# Changing a minibinder against the PCI domain of a *C. elegans* protein

Target, the PCI domain of *Caenorhabditis elegans* COP9/Signalosome and eIF3 complex-shared subunit 1: QAAKVMTALLGTYTEKDAAAARDDAMECVRTAVVDPKSFSFDHLERLSAVKALKTSDPLMFTALELFISGTLKDYKEFVAKNPKFVTEHLKVDETILLKKIRLLTLMSLAEEKNEISLDELAKQLDILADETLEEFVIDAIQVNAISGKINEMARTLIVSSYQH

Starting binder, 72 residues: NSFPNLSGFSPKFARVIRMYEHLESKAKEKGISVLEYLKRIMSGKEKDPDSDKEVLKKFPNLEKVVKSIGSQ

Computed backbone of the complex, before any changes:
Amino acid sequence: QAAKVMTALLGTYTEKDAAAARDDAMECVRTAVVDPKSFSFDHLERLSAVKALKTSDPLMFTALELFISGTLKDYKEFVAKNPKFVTEHLKVDETILLKKIRLLTLMSLAEEKNEISLDELAKQLDILADETLEEFVIDAIQVNAISGKINEMARTLIVSSYQH
Amino acid sequence: NSFPNLSGFSPKFARVIRMYEHLESKAKEKGISVLEYLKRIMSGKEKDPDSDKEVLKKFPNLEKVVKSIGSQ
């Protein structure tokens, strides 16, 4: 739908005319980053119009890279250095992005391990190791960010695959 | 959830996105691909009075965009 069309349309720009697409490239990146249901947009950084943002709009490009391959720690450092960026330039409630980067961090951990202790998850996600964490993990399974189940006796997450 | 808010995009991008959605709807009605439907309109084999003629005329990469989406 719209996201695929926007990406394909940006893909028609080359290095020579990338600057003409700056505003639309910025909006495409912003919408990908803030969409709570979008987890796979690494293809955007390969587009000429988006690559040009690295020079013209480095904070927006950094935000894109952060949500492609960053972690919760990276996010917290970014926001600490740029406290108004999320509200003024991404135009989104920080709680939405915090949940998204926590999901992306979980997906990265699930890619590394088939079984992860809930205590390790709590540390990495900065969520209390109680029912709050379990609810977060269950939500992540329900939205297909990861595939797996909680082993209550072992207090571990058993991963069957990571986000498709 | 609903599609992204198009008000943040340039008029050109917004028109192309809306045109694609129109083509997708029509192609679905006819049980054919978006690319096939677009080719029928461009060749004159199909009449579509509701299509955005400015996008067809002024955006020469529309077929390329449609091909890119359909190859996935």
């Amino acid at each position: 739908q719209a996201a695929k069309v926007m990406t394909a349309l940006l893909g028609t720009y080359t290095e020579k005319d990338a600057a003409a697409a700056r505003d639309d490239a910025m909006e495409c990146v912003r919408t990908a980053v803030v969409d709570p249901k979008s987890f796979s947009f690494d293809h955007l950084e390969r587009l000429s119009a988006v690559k040009a943002l690295k020079t013209s709009d480095p904070l927006m490009f950094t935000a894109l890279e952060l949500f492609i391959s960053g972690t919760l720690k990276d996010y917290k450092e970014f926001v600490a250095k740029n406290p108004k960026f999320v509200t003024e330039h991404l135009k989104v409630d920080e709680t939405i992005l915090l949940k998204k980067i926590r999901l992306l961090t979980l997906m990265s951990l699930a890619e590394e391990k088939n079984e992860i202790s809930l205590d390790e998850l709590a540390k990495q996600l900065d969520i209390l190791a109680d029912e709050t964490l379990e609810e977060f993990v269950i939500d992540a399974i329900q939205v297909n960010a990861i595939s797996g189940k909680i082993n209550e006796m072992a207090r571990t997450l058993i991963v069957s695959s990571y986000q498709h | 959830n609903s599609f992204p808010n198009l008000s943040g995009f340039s008029p050109k991008f917004a028109r192309v996105i809306r045109m694609y959605e129109h083509l997708e709807s029509k192609a679905k009605e006819k049980g054919i691909s978006v690319l096939e439907y677009l080719k029928r309109i461009m060749s004159g084999k199909e009449k579509d009075p509701d299509s955005d003629k400015e996008v067809l005329k002024k955006f020469p990469n529309l077929e390329k965009v449609v091909k890119s989406i359909g190859s996935q």

The site was a mostly helical surface near the start of the target domain. Target A2, V5, M6, A8, L9 and L10 formed a hydrophobic strip, with polar T12 and acidic D24 and E27 nearby. The binder met it with an N-terminal loop and helices 1 and 4, and served as the first working design. All structures and binding effects here were predicted by computer rather than measured.

## F13→I and S68→F

Binder F13, in helix 1, packed against target L9, L10 and D24, while S68 in helix 4 grazed target A8. The mutant underperformed in silico and had no reliable pose. Isoleucine may have lacked the ring's reach, or the new phenylalanine may have crowded the interface.

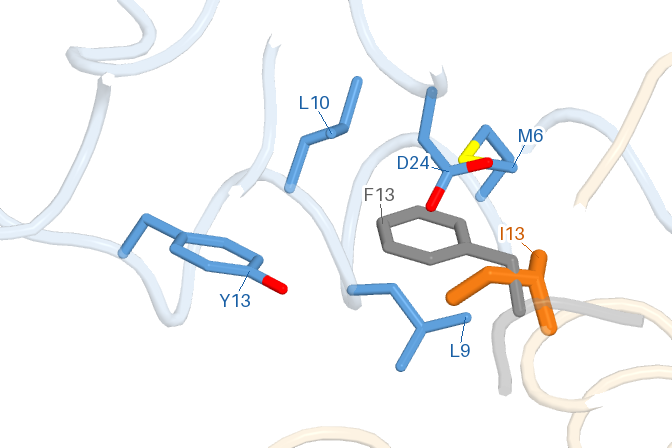
F13→I near target L9, L10 and D24, with the old side chain gray, the new one orange and target residues blue. Only one of the repeated predictions is pictured each time, with dashes for its possible hydrogen bonds; some don't hold up in repeat predictions, and the text doesn't count them.

## F9→I and S10→Y

In the binder's loop, F9 lay against target M6, D24, E27 and C28, and S10 hydrogen-bonded to target D24 through both backbone and side chain. The pair was computed to be strongly unfavorable, and its placement was uncertain. Tyrosine probably could not reproduce serine's short-range bond, and isoleucine offered less surface than a ring.

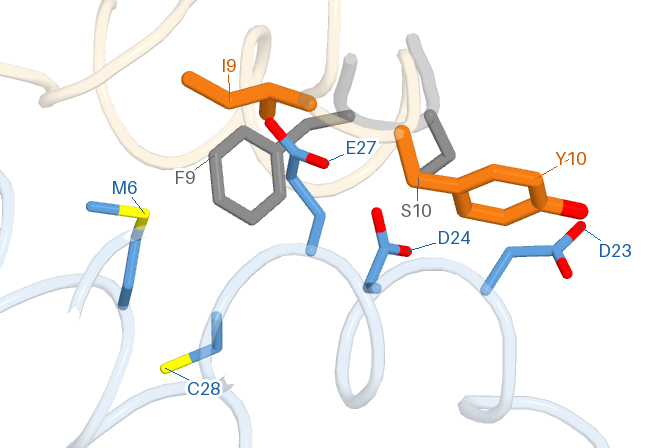
F9→I and S10→Y laid onto the earlier pose, near target M6, D24 and E27.

## F9→L and F13→T

These changes replaced both binder rings that flanked target D24. The mutant underperformed in silico. Binder L9 retained only target M6 and E27, while T13 touched target L9 and hydrogen-bonded to D24 but missed L10. The new bond apparently could not make up for the lost packing.

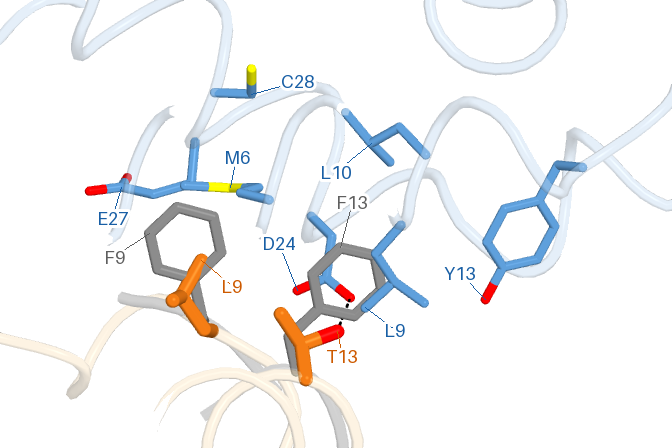
F13→T and F9→L near target M6, L9, L10, D24 and E27.

## Y20→L and N61→H

Binder Y20, in helix 1, rested on target V5, and N61, in helix 4, on target T12. This combination was computed to be unfavorable. No dependable pose emerged, so contacts could not explain the result.

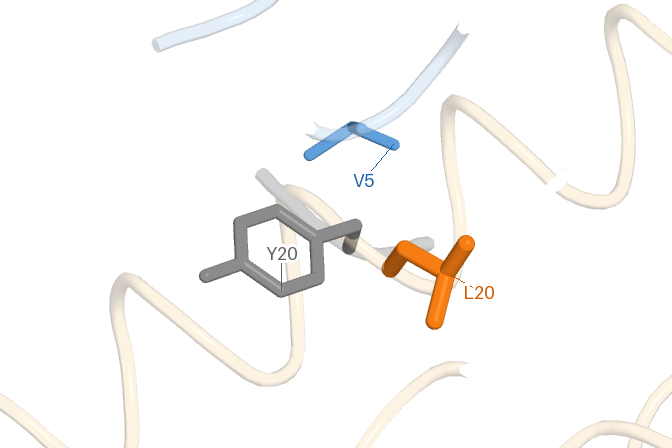
Y20→L beside target V5.

## I17→V and Q72→K

Binder I17, in helix 1, packed against target M6, and the terminal Q72 brushed target K4. The mutant performed about as well as the working design in silico and was not kept. Binder V17 touched target A2, V5 and M6, suggesting that a smaller hydrophobic residue fitted. K72 made no lasting contact, and binder I69 lost target K4.

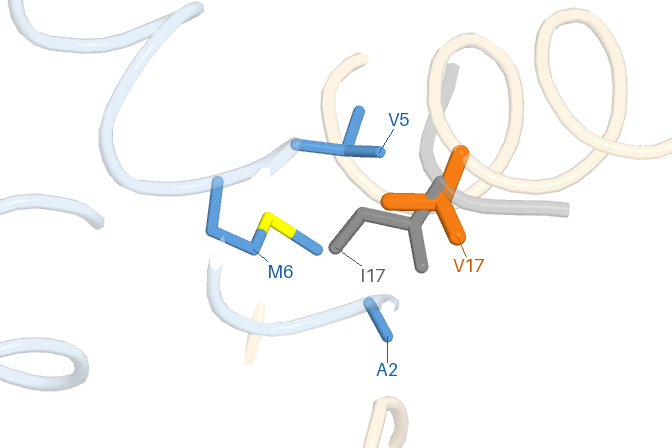
I17→V near target A2, V5 and M6.

## I17→K and S68→E

Charges replaced binder I17, against target M6, and S68, at the edge of target A8. The mutant underperformed badly in silico and could not be placed with confidence. Either charge may have been costly to strip of water against this nonpolar surface.

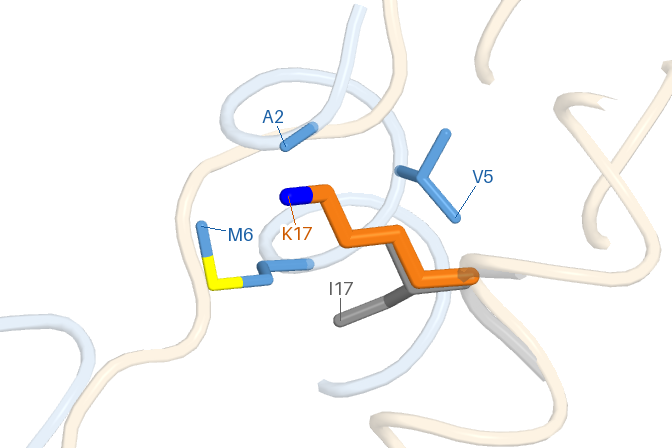
I17→K laid onto the earlier pose, near target A2, V5 and M6.

## F13→K and Y20→F

Binder F13 had covered target L9 and L10, and Y20 had covered target V5. The changes were computed to be highly unfavorable, leaving no trustworthy pose. Lysine's charge plausibly suited the leucines poorly, even with target D24 nearby, although losing the tyrosine hydroxyl could also have mattered.

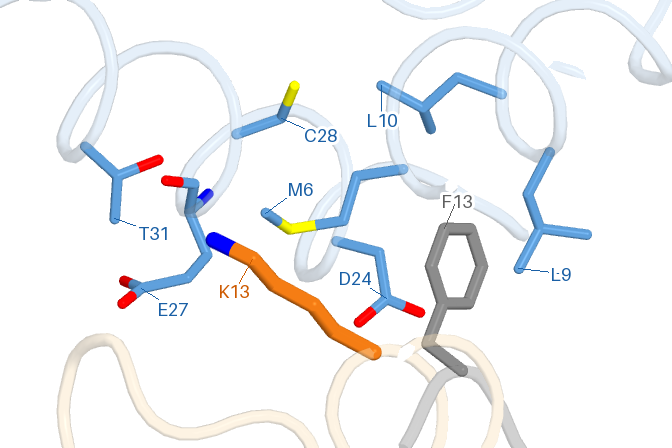
F13→K laid onto the earlier pose, near target L9, L10 and D24.

## F9→D and S10→H

Binder F9 and S10 both engaged target D24, with the ring also reaching target E27. In silico, this mutant underperformed by a wide margin, and its binding geometry was unresolved. Aspartate would be expected to repel those acids, and histidine may have disrupted serine's hydrogen bonding.

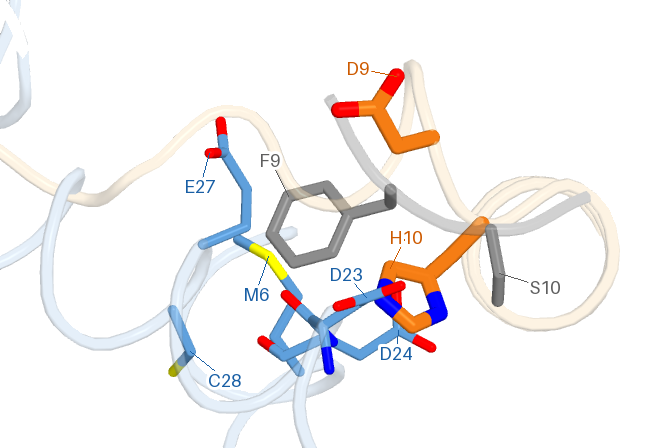
F9→D and S10→H laid onto the earlier pose, near target D24 and E27.

## G8→H and I69→W

Binder G8, in the loop, skimmed target E27, while I69 in helix 4 packed against target K4, V5 and A8. The result was computed to be very unfavorable, with no convincing pose. Tryptophan may have been too bulky, or the loop may have needed glycine's flexibility.

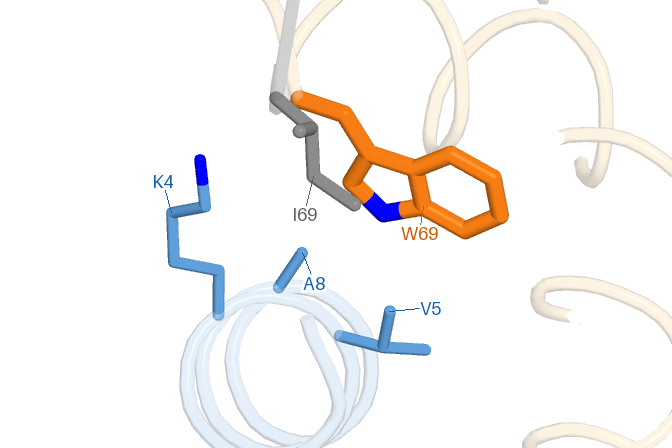
I69→W laid onto the earlier pose, near target K4, V5 and A8.

## I17→V and N61→Q

Binder I17 sat on target M6, and N61 on target T12. This mutant outperformed the working design by a large margin in silico and replaced it. Binder Q61 hydrogen-bonded to target T12 and packed against target L9 and Y13. V17 lay on target V5, while binder L6 picked up target M6. Glutamine's extra methylene may have brought its amide within bonding reach. I17→V had appeared earlier in a neutral pair, but neither change was tested alone.

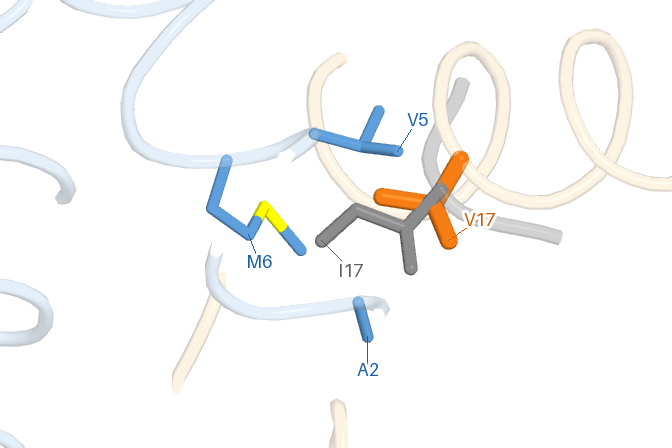
I17→V near target A2, V5 and M6.

## V16→I and E21→L

In helix 1, binder V16 packed against target L9, and E21 had no consistent target contact. The pair was computed to be favorable, and the mutant became the working design. Binder I16 stayed on target L9, and L21 lightly touched target V5. Added nonpolar surface may have helped, though the contacts changed too little to establish why.

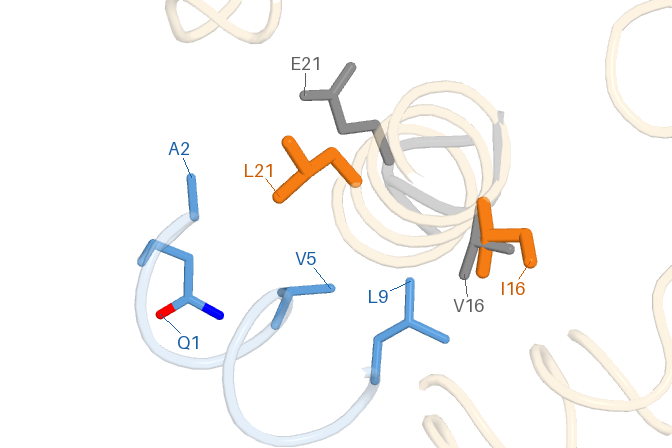
V16→I and E21→L near target V5 and L9.

## M42→E and G70→A

Neither binder M42, in helix 2, nor G70, in helix 4, steadily touched the target. The changes were computed to be roughly neutral and were dropped. The new residues also stayed clear. Binder Q61 lost its hydrogen bond to target T12, which cautioned against treating that bond as essential.

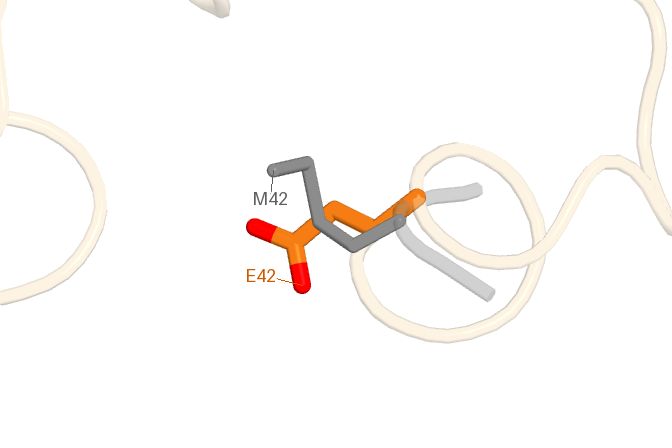
M42→E, with no target residue close enough to draw.

## F9→V and Q72→W

Binder F9 spanned target M6, D24, E27 and C28, while Q72 only just met target K4. The mutant underperformed in silico. Binder V9 kept only target D24 and E27, and W72 found no stable partner. Binder F13 gained target Y13 and C28 but lost L10, and Q61 hydrogen-bonded to target D17. This rearrangement apparently failed to replace the ring's hydrophobic packing.

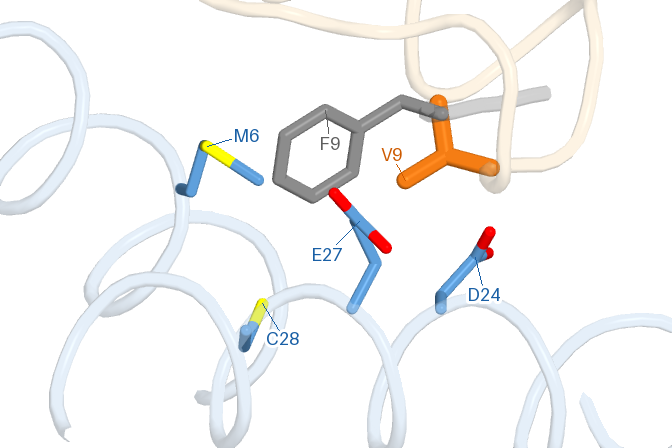
F9→V near target M6, D24, E27 and C28.

## M42→E and D52→T

Binder M42 and the loop residue D52 both lacked steady target contacts. In silico performance was essentially unchanged, so the working design stood. Neither replacement engaged the target, which probably explained the tolerance.

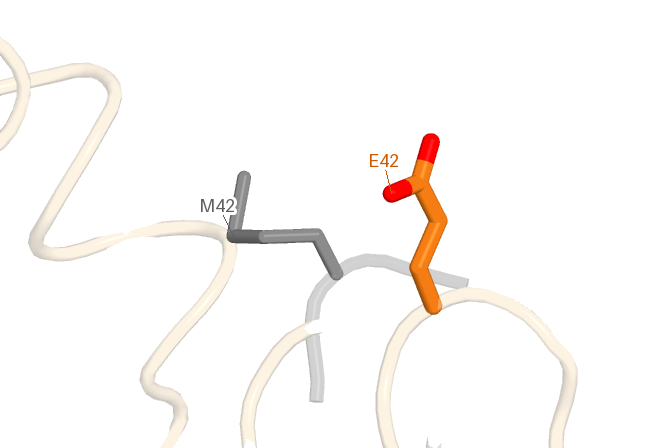
M42→E with the old binder laid onto the new pose and no target residue close enough to draw.

## L38→Y and S51→V

Binder L38, in helix 2, and S51, in a loop, made no regular contact with the target. This pair was computed to make little difference and was not carried forward. Both replacements remained off the interface. Binder V17 gained target M6 and L21 gained target A2, without evident benefit.

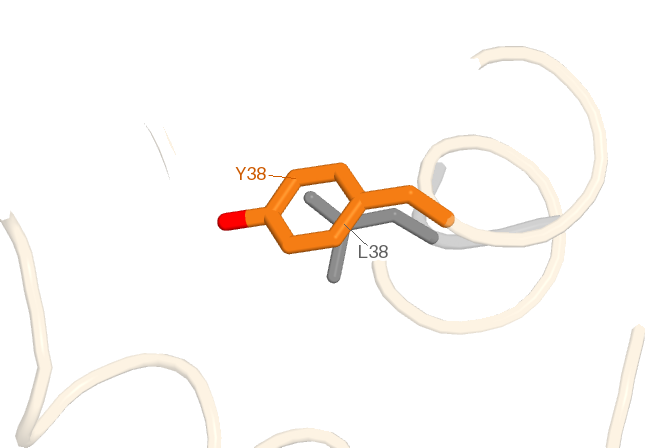
L38→Y, with no target residue close enough to draw.

## F13→P and I16→L

Binder F13 now covered target M6, L9, L10 and D24, and I16 leaned on target L9. The mutant underperformed severely in silico, despite added contacts from binder V17 and L21. Binder L16 kept target L9, but P13 no longer reached target L10. Proline was smaller and lacked a backbone NH, so it may have both thinned the packing and disturbed helix 1.

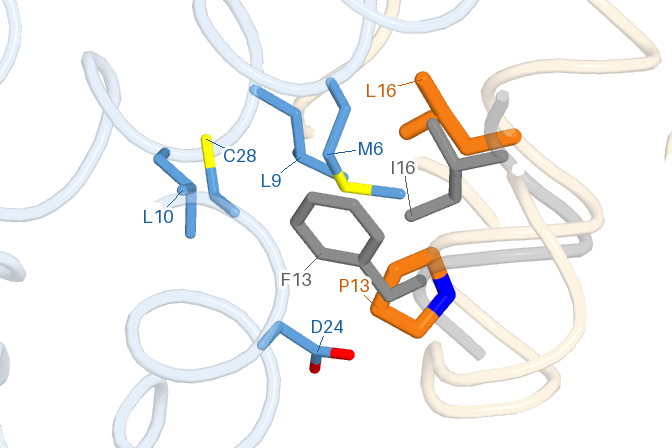
F13→P and I16→L near target M6, L9, L10 and D24.

## Y20→V and E24→P

Binder Y20 packed against target V5, and E24, also in helix 1, grazed target Q1. The changes were computed to be unfavorable. Binder V20 still met target V5, while P24 made no persistent contact. Binder V17 and L21 gained packing, but Q61 lost target L9 and its bond to T12, and K64 lost target T12. A smaller side chain or a proline-distorted helix may have shifted the binder.

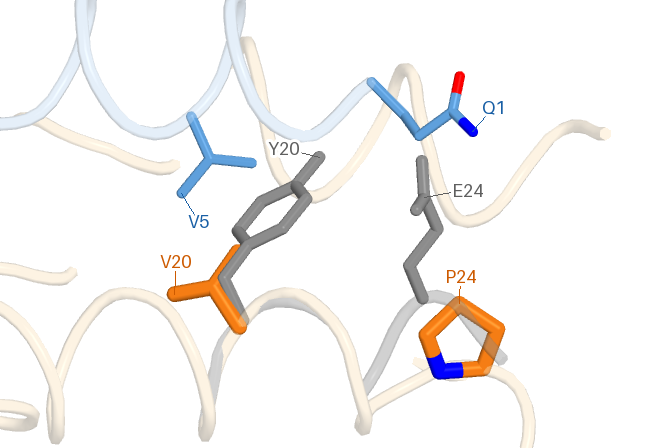
Y20→V and E24→P near target Q1 and V5.

## The final design

The best design carried V16→I, I17→V, E21→L and N61→Q. It far outperformed the starting binder in silico, and its interface was predicted with confidence.

Final sequence: NSFPNLSGFSPKFARIVRMYLHLESKAKEKGISVLEYLKRIMSGKEKDPDSDKEVLKKFPQLEKVVKSIGSQ

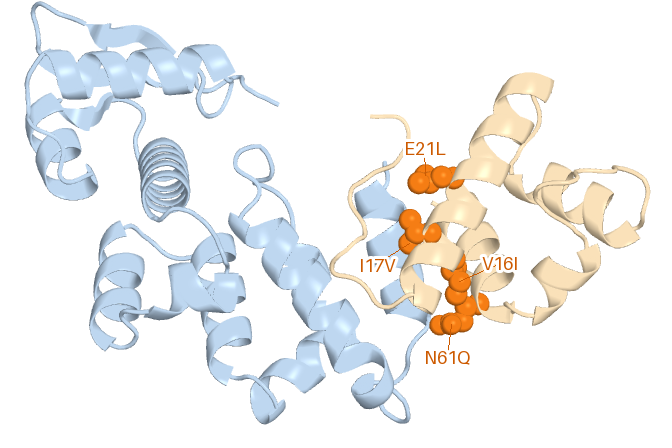
The final complex, with the target pale blue, the binder pale orange and side chains that differ from the start as orange spheres.

## What this target wanted from a binder

Because changes came in pairs, preferences at single positions remained inferences. The predictions favored aromatic rings at binder positions 9 and 13, covering target M6, L9, L10 and C28, with a small hydrogen-bonding serine at position 10 facing target D24. Every mutant that replaced either ring underperformed.

Along the hydrophobic strip, they favored binder I16 on target L9, V17 and Y20 on target V5, and nonpolar L21 at the margin. In helix 4, medium-sized aliphatic V65 and I69 covered target A8 and its neighbors, while the longer polar Q61 and K64 met target T12.

The predictions argued against charges facing the strip, an acid facing target D24 and E27, proline in helix 1, and bulky rings at binder positions 10, 68 and 69. Mutants changed only away from the interface made little computed difference.